User: A tryptophan lies at the binding site of my target, a cyclic nucleotide-binding domain-containing protein from the Terrabacteria group.

The target sequence is: MTLTHDRRVELIGGCPLFHGLDAAGLAAVAAAAIEVEFPAERVIARQGEIGTGFFVVVDGTVRVIRDGIVVAHLGPGEFFGELSLLDGGPRVAQVVADGPSRCLALASWDFERVLREEPGVALSVLRVVAGRLREVTSDHRT

My starting minibinder, 64 residues long, is: MDPELREFLDAFFARHPKNEETMYLVKGELKKEAASSPRKRRLYEKLDFLLEVNPPAFHAFLAE

Modelled complex:
């Protein structure tokens, strides 16, 4: 039932936030992640509550609901809650397990620990975020 | 709620957001540590049972 190290690295490395990490950085983040299981119809994240996890779907499917409307379904390899690692703000959407689901999760306090222990991870993540900001400001119309 | 689990959760939520999402992350942490700690294994089993069998008690704790 437990995911292998290589599988954890693969799942983490597929997430855009961690795209720039080297092998050591990926291993550190993957080692900090935890496996979490949800029965069908369990609310994983509630709109308006403080988010504390980043989740990558391993098995099953989850649905994303914003203001009462289903806006997405996420399957294996897809993720949600990326911003919770960065800003600790309230969730802008609800996420619910469609059926029994398993996620690889990175808790905000585990991520904070990794950043303190592996400053290279922090620099890599900062560069990804800066690149996203640069893209958004480049779309600025004149 | 089991007194050992209650004490552990009270201590944890003194420092972290007290909500359902965080509780599932705590369960995942306990599961990861269970192989190397008999105490963490007991806490994991108690929390897993609470979430599966007694959702009203779980939600009552969160509402405190």
């Amino acid at each position: 039932m437990t995911l292998t190290h290589d599988r954890r690295v693969e799942l983490i490395g597929g997430c855009p936030l961690f795209h720039g990490l080297d092998a050591a950085g990926l291993a550190a983040v993957a080692a900090a992640a935890i496996e979490v299981e949800f029965p069908a119809e369990r609310v994983i994240a509630r709109q308006g509550e403080i988010g504390t996890g980043f989740f990558v779907v391993v098995d099953g499917t989850v649905r994303v609901i914003r203001d009462g409307i289903v806006v997405a379904h996420l399957g294996p390899g897809e993720f949600f809650g990326e911003l919770s690692l960065l800003d600790g703000g309230p969730r802008v959407a609800q996420v619910v397990a469609d059926g029994p689901s398993r996620c690889l999760a990175l808790a905000s306090w585990d991520f904070e620990r990794v950043l303190r222990e592996e400053p290279g991870v922090a620099l890599s993540v900062l560069r990804v975020v800066a690149g996203r900001l640069r893209e958004v400001t480049s779309d600025h119309r004149t | 709620m089991d007194p050992e689990l209650r004490e552990f959760l009270d201590a944890f939520f003194a420092r972290h957001p007290k909500n359902e999402e965080t509780m599932y992350l705590v369960k995942g942490e306990l599961k990861k540590e269970a192989a190397s700690s008999p105490r963490k294994r007991r806490l994991y089993e108690k929390l897993d049972f609470l979430l599966e069998v007694n959702p009203p008690a779980f939600h009552a704790f969160l509402a405190e």

Reply: All structures and outcomes discussed here come from computational prediction, not measurement. Each mutant is compared with the current lead, initially your starting sequence.

User: Binder Glu29, in helix 2, rests against target Ile34, close to the negatively charged Asp110. Would ordering E29R give me a better binder?

Reply: Yes, a better binder is predicted, and this mutant becomes the current lead. Arg29 only grazes target Ile34 and Trp109, while binder Tyr24 gains contact with target Val36. The likely benefit is relief of the repulsion between two acidic side chains.

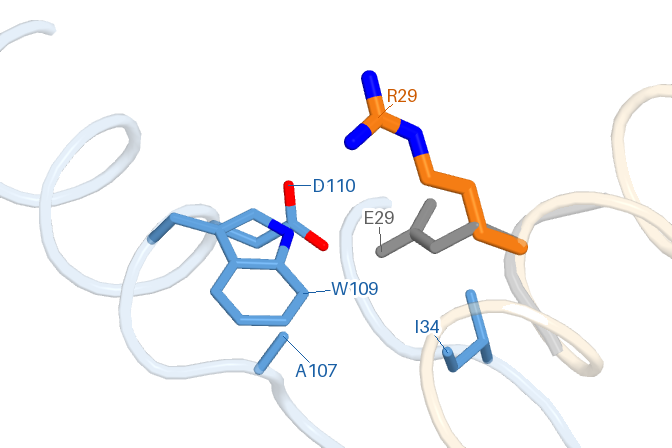
E29R is shown with the old side chain in gray, the new one in orange, and target Ile34, Ala107, Trp109 and Asp110 in blue. Each close-up shows one of several predicted models, with close polar atoms joined by dashes; the text goes by what most predictions agree on, which may be fewer bonds.

User: Binder Lys27, also in helix 2, just brushes target Glu37. Does K27N sacrifice binding strength?

Reply: Yes, predicted strength falls sharply, so Lys27 stays. Asn27 makes no lasting target contact, the binder shifts, and its Tyr24 loses both the packing against target Val36 and a hydrogen bond to Arg42. Asparagine suits helices less well than lysine and may unsettle this one.

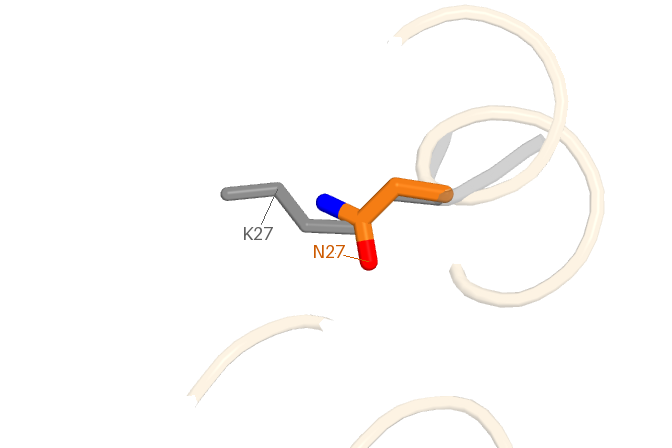
K27N is shown with the old binder laid onto the new pose and no target residue near enough to draw.

User: Binder Leu51, in helix 3, makes glancing contact with target Arg42. How would binding shift with L51M?

Reply: It is predicted to strengthen, so L51M joins E29R in the current lead. Met51 has no steady contact with the target, so the contacts do not explain the gain.

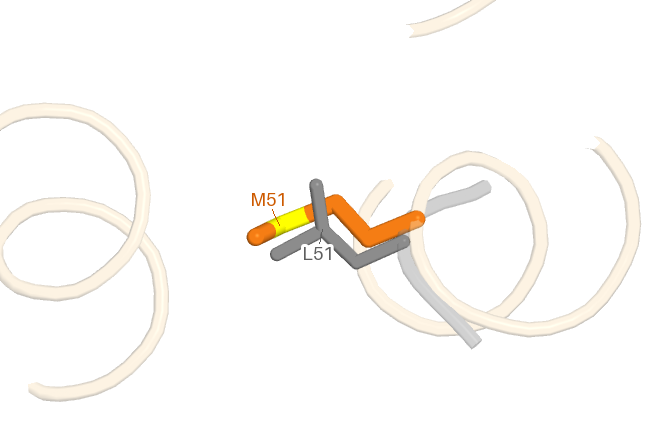
L51M is shown with no target residue close enough to draw.

User: Binder Asn19, in the loop before helix 2, hydrogen-bonds to the backbone of target Ile50. Does N19D make a better or a worse binder?

Reply: A far worse one, by prediction, and Asn19 stays. The hydrogen bond disappears, Asp19 sits near target Glu49, and binder Pro17 comes off target Ile50. Aspartate lacks the amide's hydrogen-bond donor and brings a repelling charge, which probably outweighs the contacts gained elsewhere.

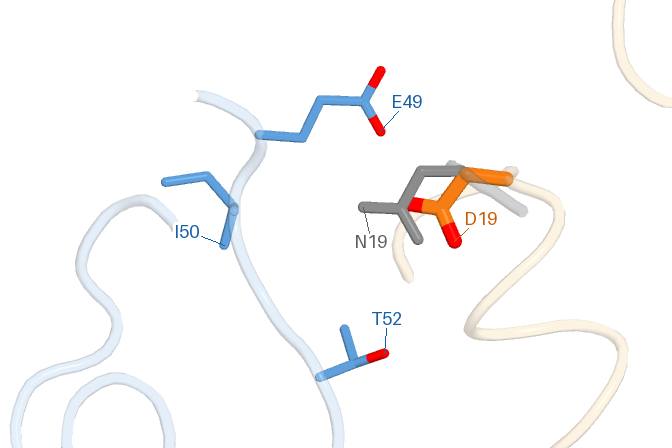
N19D is shown with target Glu49, Ile50 and Thr52.

User: Binder Leu25, in helix 2, nestles among target Ile34, Thr52, Phe55, Ala107 and Trp109. How would L25Y change engagement with the target?

Reply: It weakens the modelled engagement, so Leu25 remains. Tyr25 adds a hydrogen bond to target Asp110 but loses Phe55, and binder Glu21 loses its bond to the backbone of target Gly53. The ring seems to fit this largely hydrophobic patch less well, disturbing its neighbors.

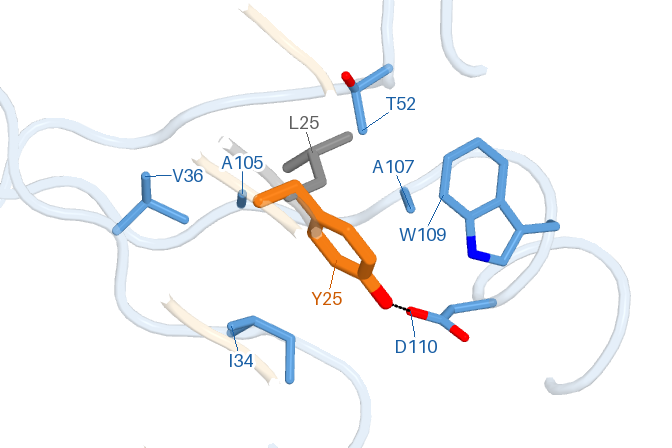
L25Y is shown with target residues including Ile34, Thr52, Ala107, Trp109 and Asp110.

User: Binder Glu21, in helix 2, touches target Gly51 and Phe55, hydrogen-bonds to the backbone of Thr52 and Gly53, and forms a salt bridge with Arg91. Is E21R expected to keep, gain or lose binding?

Reply: It is expected to lose binding heavily, and Glu21 stays. The mutant cannot be placed reliably on the target, so its contacts are uncertain. Arginine would presumably repel target Arg91, and its side chain cannot accept hydrogen bonds from backbone amides as a carboxylate does.

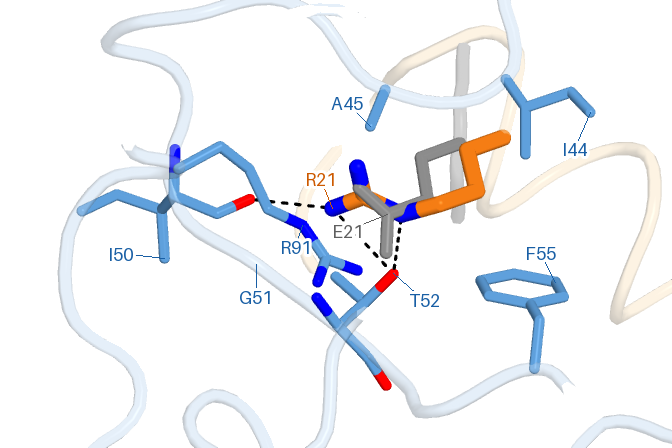
E21R is shown with target residues including Gly51, Thr52, Phe55 and Arg91.

User: Binder Lys32, in helix 2, hydrogen-bonds to the backbone of target Ala31 and Ala33 and lies near the positive Arg8. Would ordering K32N improve on the current lead?

Reply: No, the prediction is an equivalent binder, and Lys32 is retained. Asn32 leans on target Ile34, while binder Tyr24 loses contact with target Val36. Giving up the backbone bonds may roughly cancel the benefit of removing a repulsion.

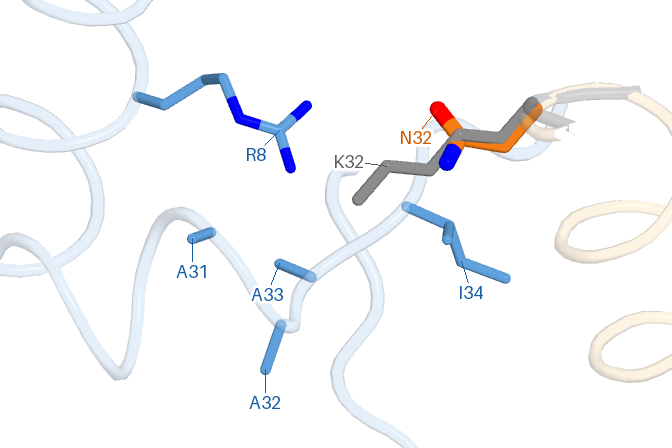
K32N is shown with target Arg8, Ala31, Ala32, Ala33 and Ile34.

User: Binder Glu21 reaches target Arg91 and the Thr52 and Gly53 backbone while lying against Gly51 and Phe55. Does shortening it with E21D sacrifice binding strength?

Reply: Yes, a great deal of predicted strength is lost, so the current lead stands. Asp21 keeps the salt bridge and backbone bonds and adds a hydrogen bond to target Thr52, but loses the packing on Gly51 and Phe55. Binder Arg29 also loses a salt bridge it makes to target Asp110 in the current lead, and binder Lys32 its bond to target Ala33. The shorter acid may reach its partners only by pulling helix 2 out of position.

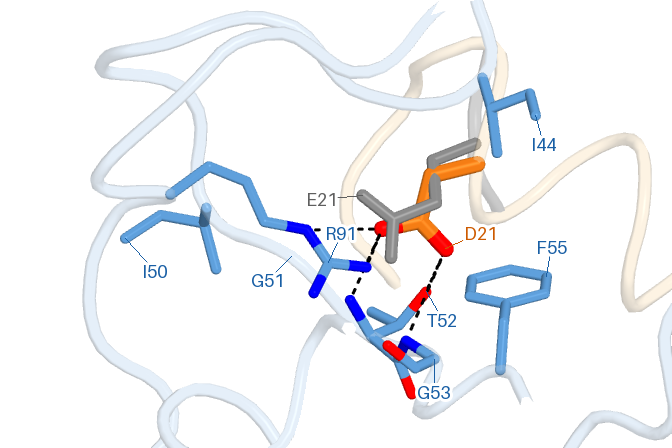
E21D is shown with target residues including Gly51, Thr52, Gly53, Phe55 and Arg91.

User: Binder Glu52, in helix 3, forms a salt bridge with target Arg42. How would binding shift if the binder took on E52I?

Reply: It would likely weaken greatly, according to the prediction, so Glu52 stays. Ile52 scarcely reaches target Arg42, which now hydrogen-bonds to the backbone of binder Met51. That bond is apparently a poor substitute for the charge pair.

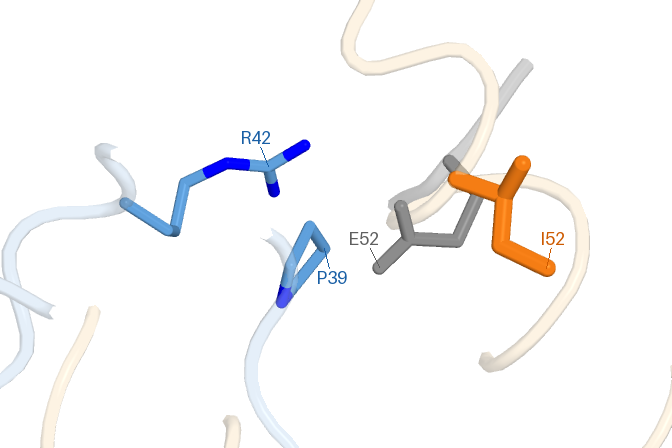
E52I is shown with target Pro39 and Arg42.

User: Binder Leu25 occupies the patch formed by target Ile34, Thr52, Phe55, Ala107 and Trp109. Does L25W turn this into a better or a worse binder?

Reply: A much worse binder is predicted, and leucine is kept. Like tyrosine, Trp25 touches the rest of the patch but misses target Phe55, and binder Glu21 again loses its bond to target Gly53. Binder Thr22 also parts from target Trp109. Both aromatic rings are probably too bulky to settle where leucine does.

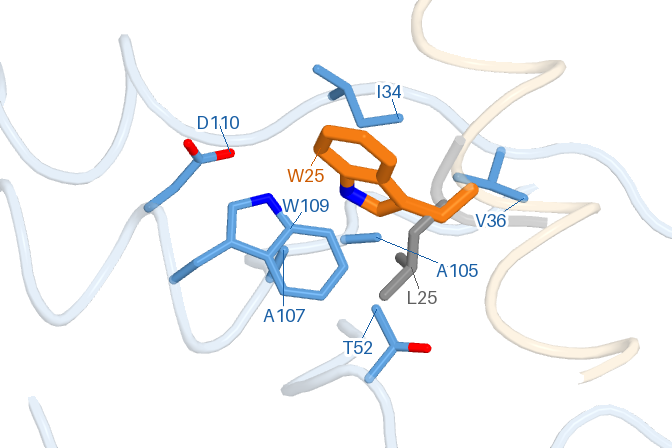
L25W is shown with target residues including Ile34, Thr52, Ala107 and Trp109.

User: Binder Ser37 sits in a loop with no stable target contact. How would S37D change engagement?

Reply: Computed engagement is essentially unchanged, and the mutation is not carried forward. Asp37 finds no partner on the target either, which is probably why the added charge matters little.

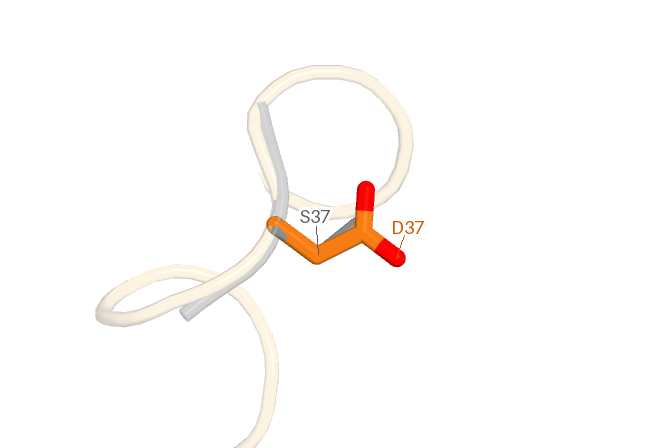
S37D is shown with no target residue within drawing distance.

User: Binder Asn19 has its hydrogen bond to the target Ile50 backbone. Should the N19Y mutant keep, gain or lose binding?

Reply: It is predicted to lose binding by a wide margin, so Asn19 remains. Tyr19 lies against target Glu49 and Ile50, but the backbone bond is gone and binder Pro17 again leaves target Ile50. Since tyrosine is neutral, charge repulsion alone seems unlikely to explain this position's sensitivity.

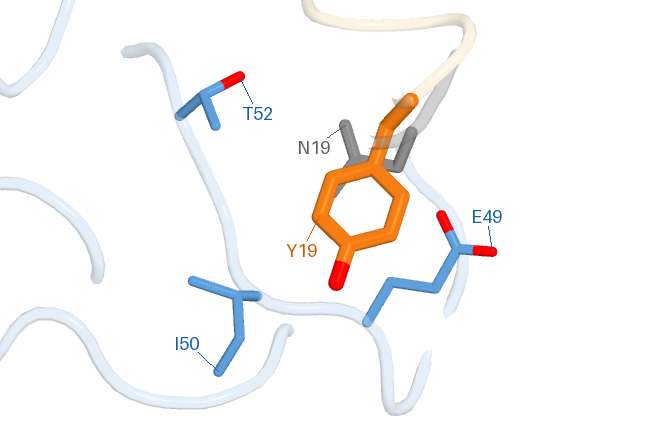
N19Y is shown with target Glu49, Ile50 and Thr52.

User: Binder Pro55, in helix 4, makes no consistent contact with the target. Would ordering P55R give me a better binder than I have now?

Reply: Yes, the prediction is a better binder, and P55R joins E29R and L51M in the current lead. Arg55 packs against target Arg42 despite their shared positive charge. Arginines can stack their flat ends together, and the acidic binder Glu52 may offset the repulsion.

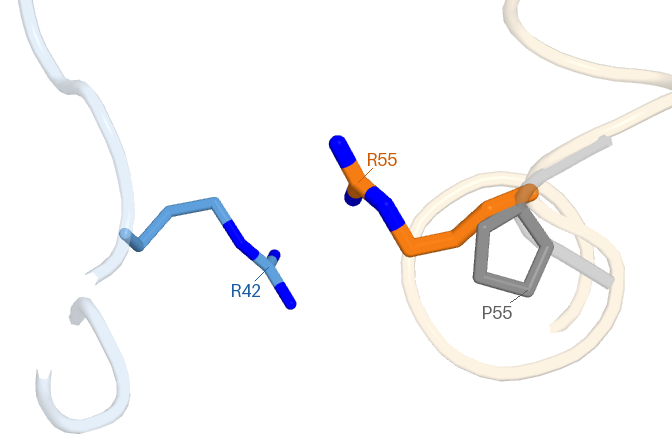
P55R is shown with target Arg42.

User: Binder Arg55 now rests on target Arg42, with like charges close together. Does R55S sacrifice binding strength?

Reply: Yes, modelled strength drops, so Arg55 stays. Ser55 has no steady target contact, binder Glu52 loses its salt bridge to target Arg42, and binder Arg29 loses a bond to the target Ala32 backbone. This suggests that arginine contributes something of its own beyond replacing proline.

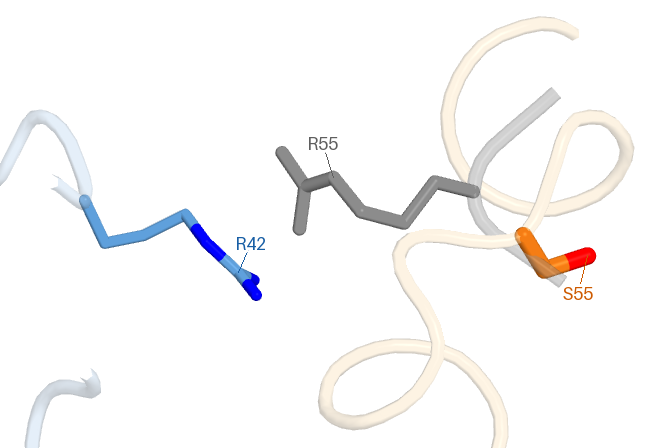
R55S is shown with target Arg42.

User: Binder Asn19 bonds to the backbone of target Ile50, next to the acidic Glu49. How would binding shift with N19K?

Reply: It is predicted to weaken severely, leaving the current lead as it is. Lys19 only skims target Glu49 and Ile50, and binder Pro17 once more loses target Ile50. Acidic, aromatic and basic replacements all forfeit the backbone bond, so asparagine probably serves to hold this loop against the target.

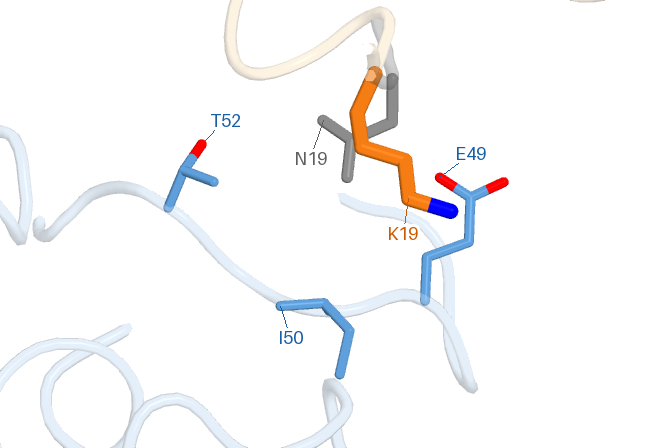
N19K is shown with target Glu49, Ile50 and Thr52.

User: Binder Thr22, in helix 2, hydrogen-bonds to target Thr52 and touches Trp109. Is T22S a better or a worse binder?

Reply: Neither; it is predicted to stay comparable, and Thr22 is kept. Ser22 preserves both contacts, suggesting that threonine's extra methyl group adds little.

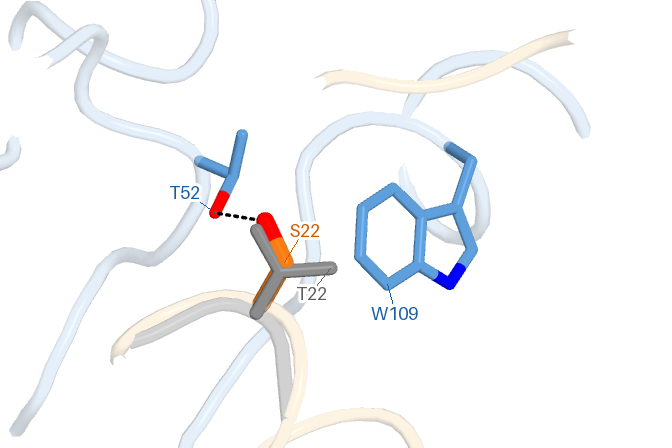
T22S is shown with target Thr52 and Trp109.

User: Binder Asn54, in the loop before helix 4, has no persistent target contact. How would N54H change engagement?

Reply: It leaves predicted engagement about the same, so Asn54 remains. His54 forms no stable contact either, so the swap probably has little bearing on the interface.

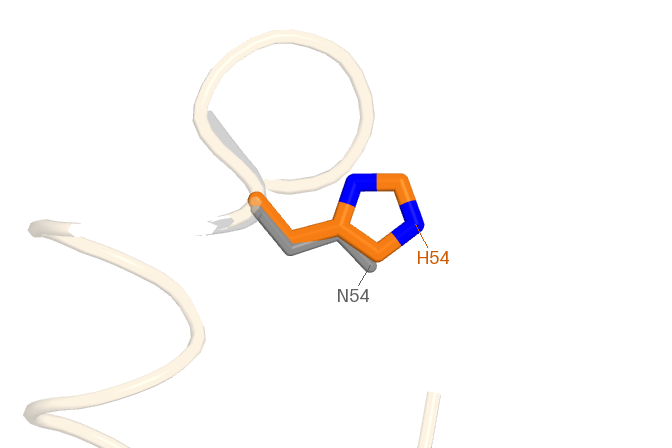
N54H is shown with no target residue near enough to draw.

User: Binder Phe12, in helix 1, sits against target Trp109. Is F12L expected to keep, gain or lose binding?

Reply: It is expected to keep it, and the current lead is unchanged. Leu12 no longer touches the target steadily, while binder Leu25 gains contact with target Gly53. The aromatic contact appears dispensable, perhaps because other binder residues still cover target Trp109.

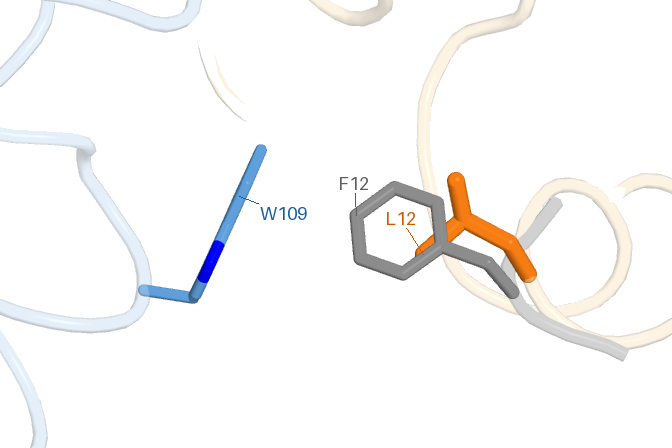
F12L is shown with target Trp109.

User: Binder Lys31, in helix 2, pairs with target Glu37 in the starting design but only grazes it in the current lead. Would ordering K31H give me a better binder?

Reply: No, an equivalent binder is predicted, and Lys31 stays. His31 has no lasting target contact, and so marginal an interaction presumably costs little to lose.

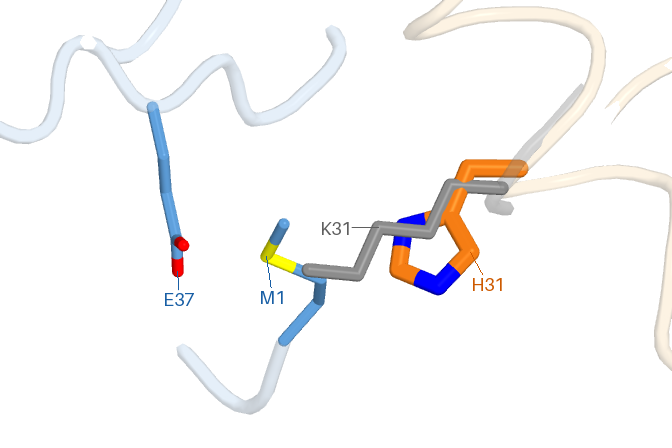
K31H is shown with target Met1 and Glu37.

User: Which design comes out best overall?

Reply: The one carrying E29R, L51M and P55R, which is predicted to bind far better than the start and has a confidently modelled interface.

Its sequence is: MDPELREFLDAFFARHPKNEETMYLVKGRLKKEAASSPRKRRLYEKLDFLMEVNRPAFHAFLAE

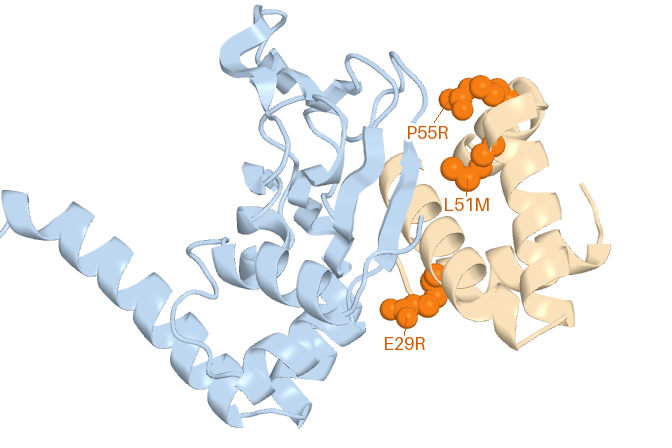
The whole final complex is shown with the target in pale blue, the binder in pale orange, and the side chains changed by E29R, L51M and P55R as orange spheres.

User: What does this target want from a binder?

Reply: The predictions favor a closely fitted core on helix 2 and the loop before it. Binder Asn19 supplies an amide for the target Ile50 backbone. Binder Glu21 supplies an acid long enough to reach target Arg91 and the Thr52 and Gly53 backbone while packing on Phe55. Binder Leu25 supplies a medium-sized aliphatic side chain for the patch between target Ile34, Phe55 and Trp109.

Around that core, they favor arginine over glutamate at binder position 29, near target Asp110, and the binder's acidic Glu52 together with Arg55 at target Arg42. Binder Met51 and Lys27 are also preferred over the alternatives tried, though direct contacts say little about why. Binder positions 12, 22, 31, 32, 37 and 54 each tolerate the one replacement examined.

The predictions argue against replacing the binder's amide at 19, shortening the acid or reversing its charge at 21, placing large aromatic rings at 25, putting asparagine at 27, or trading the acid at 52 for a hydrophobic side chain.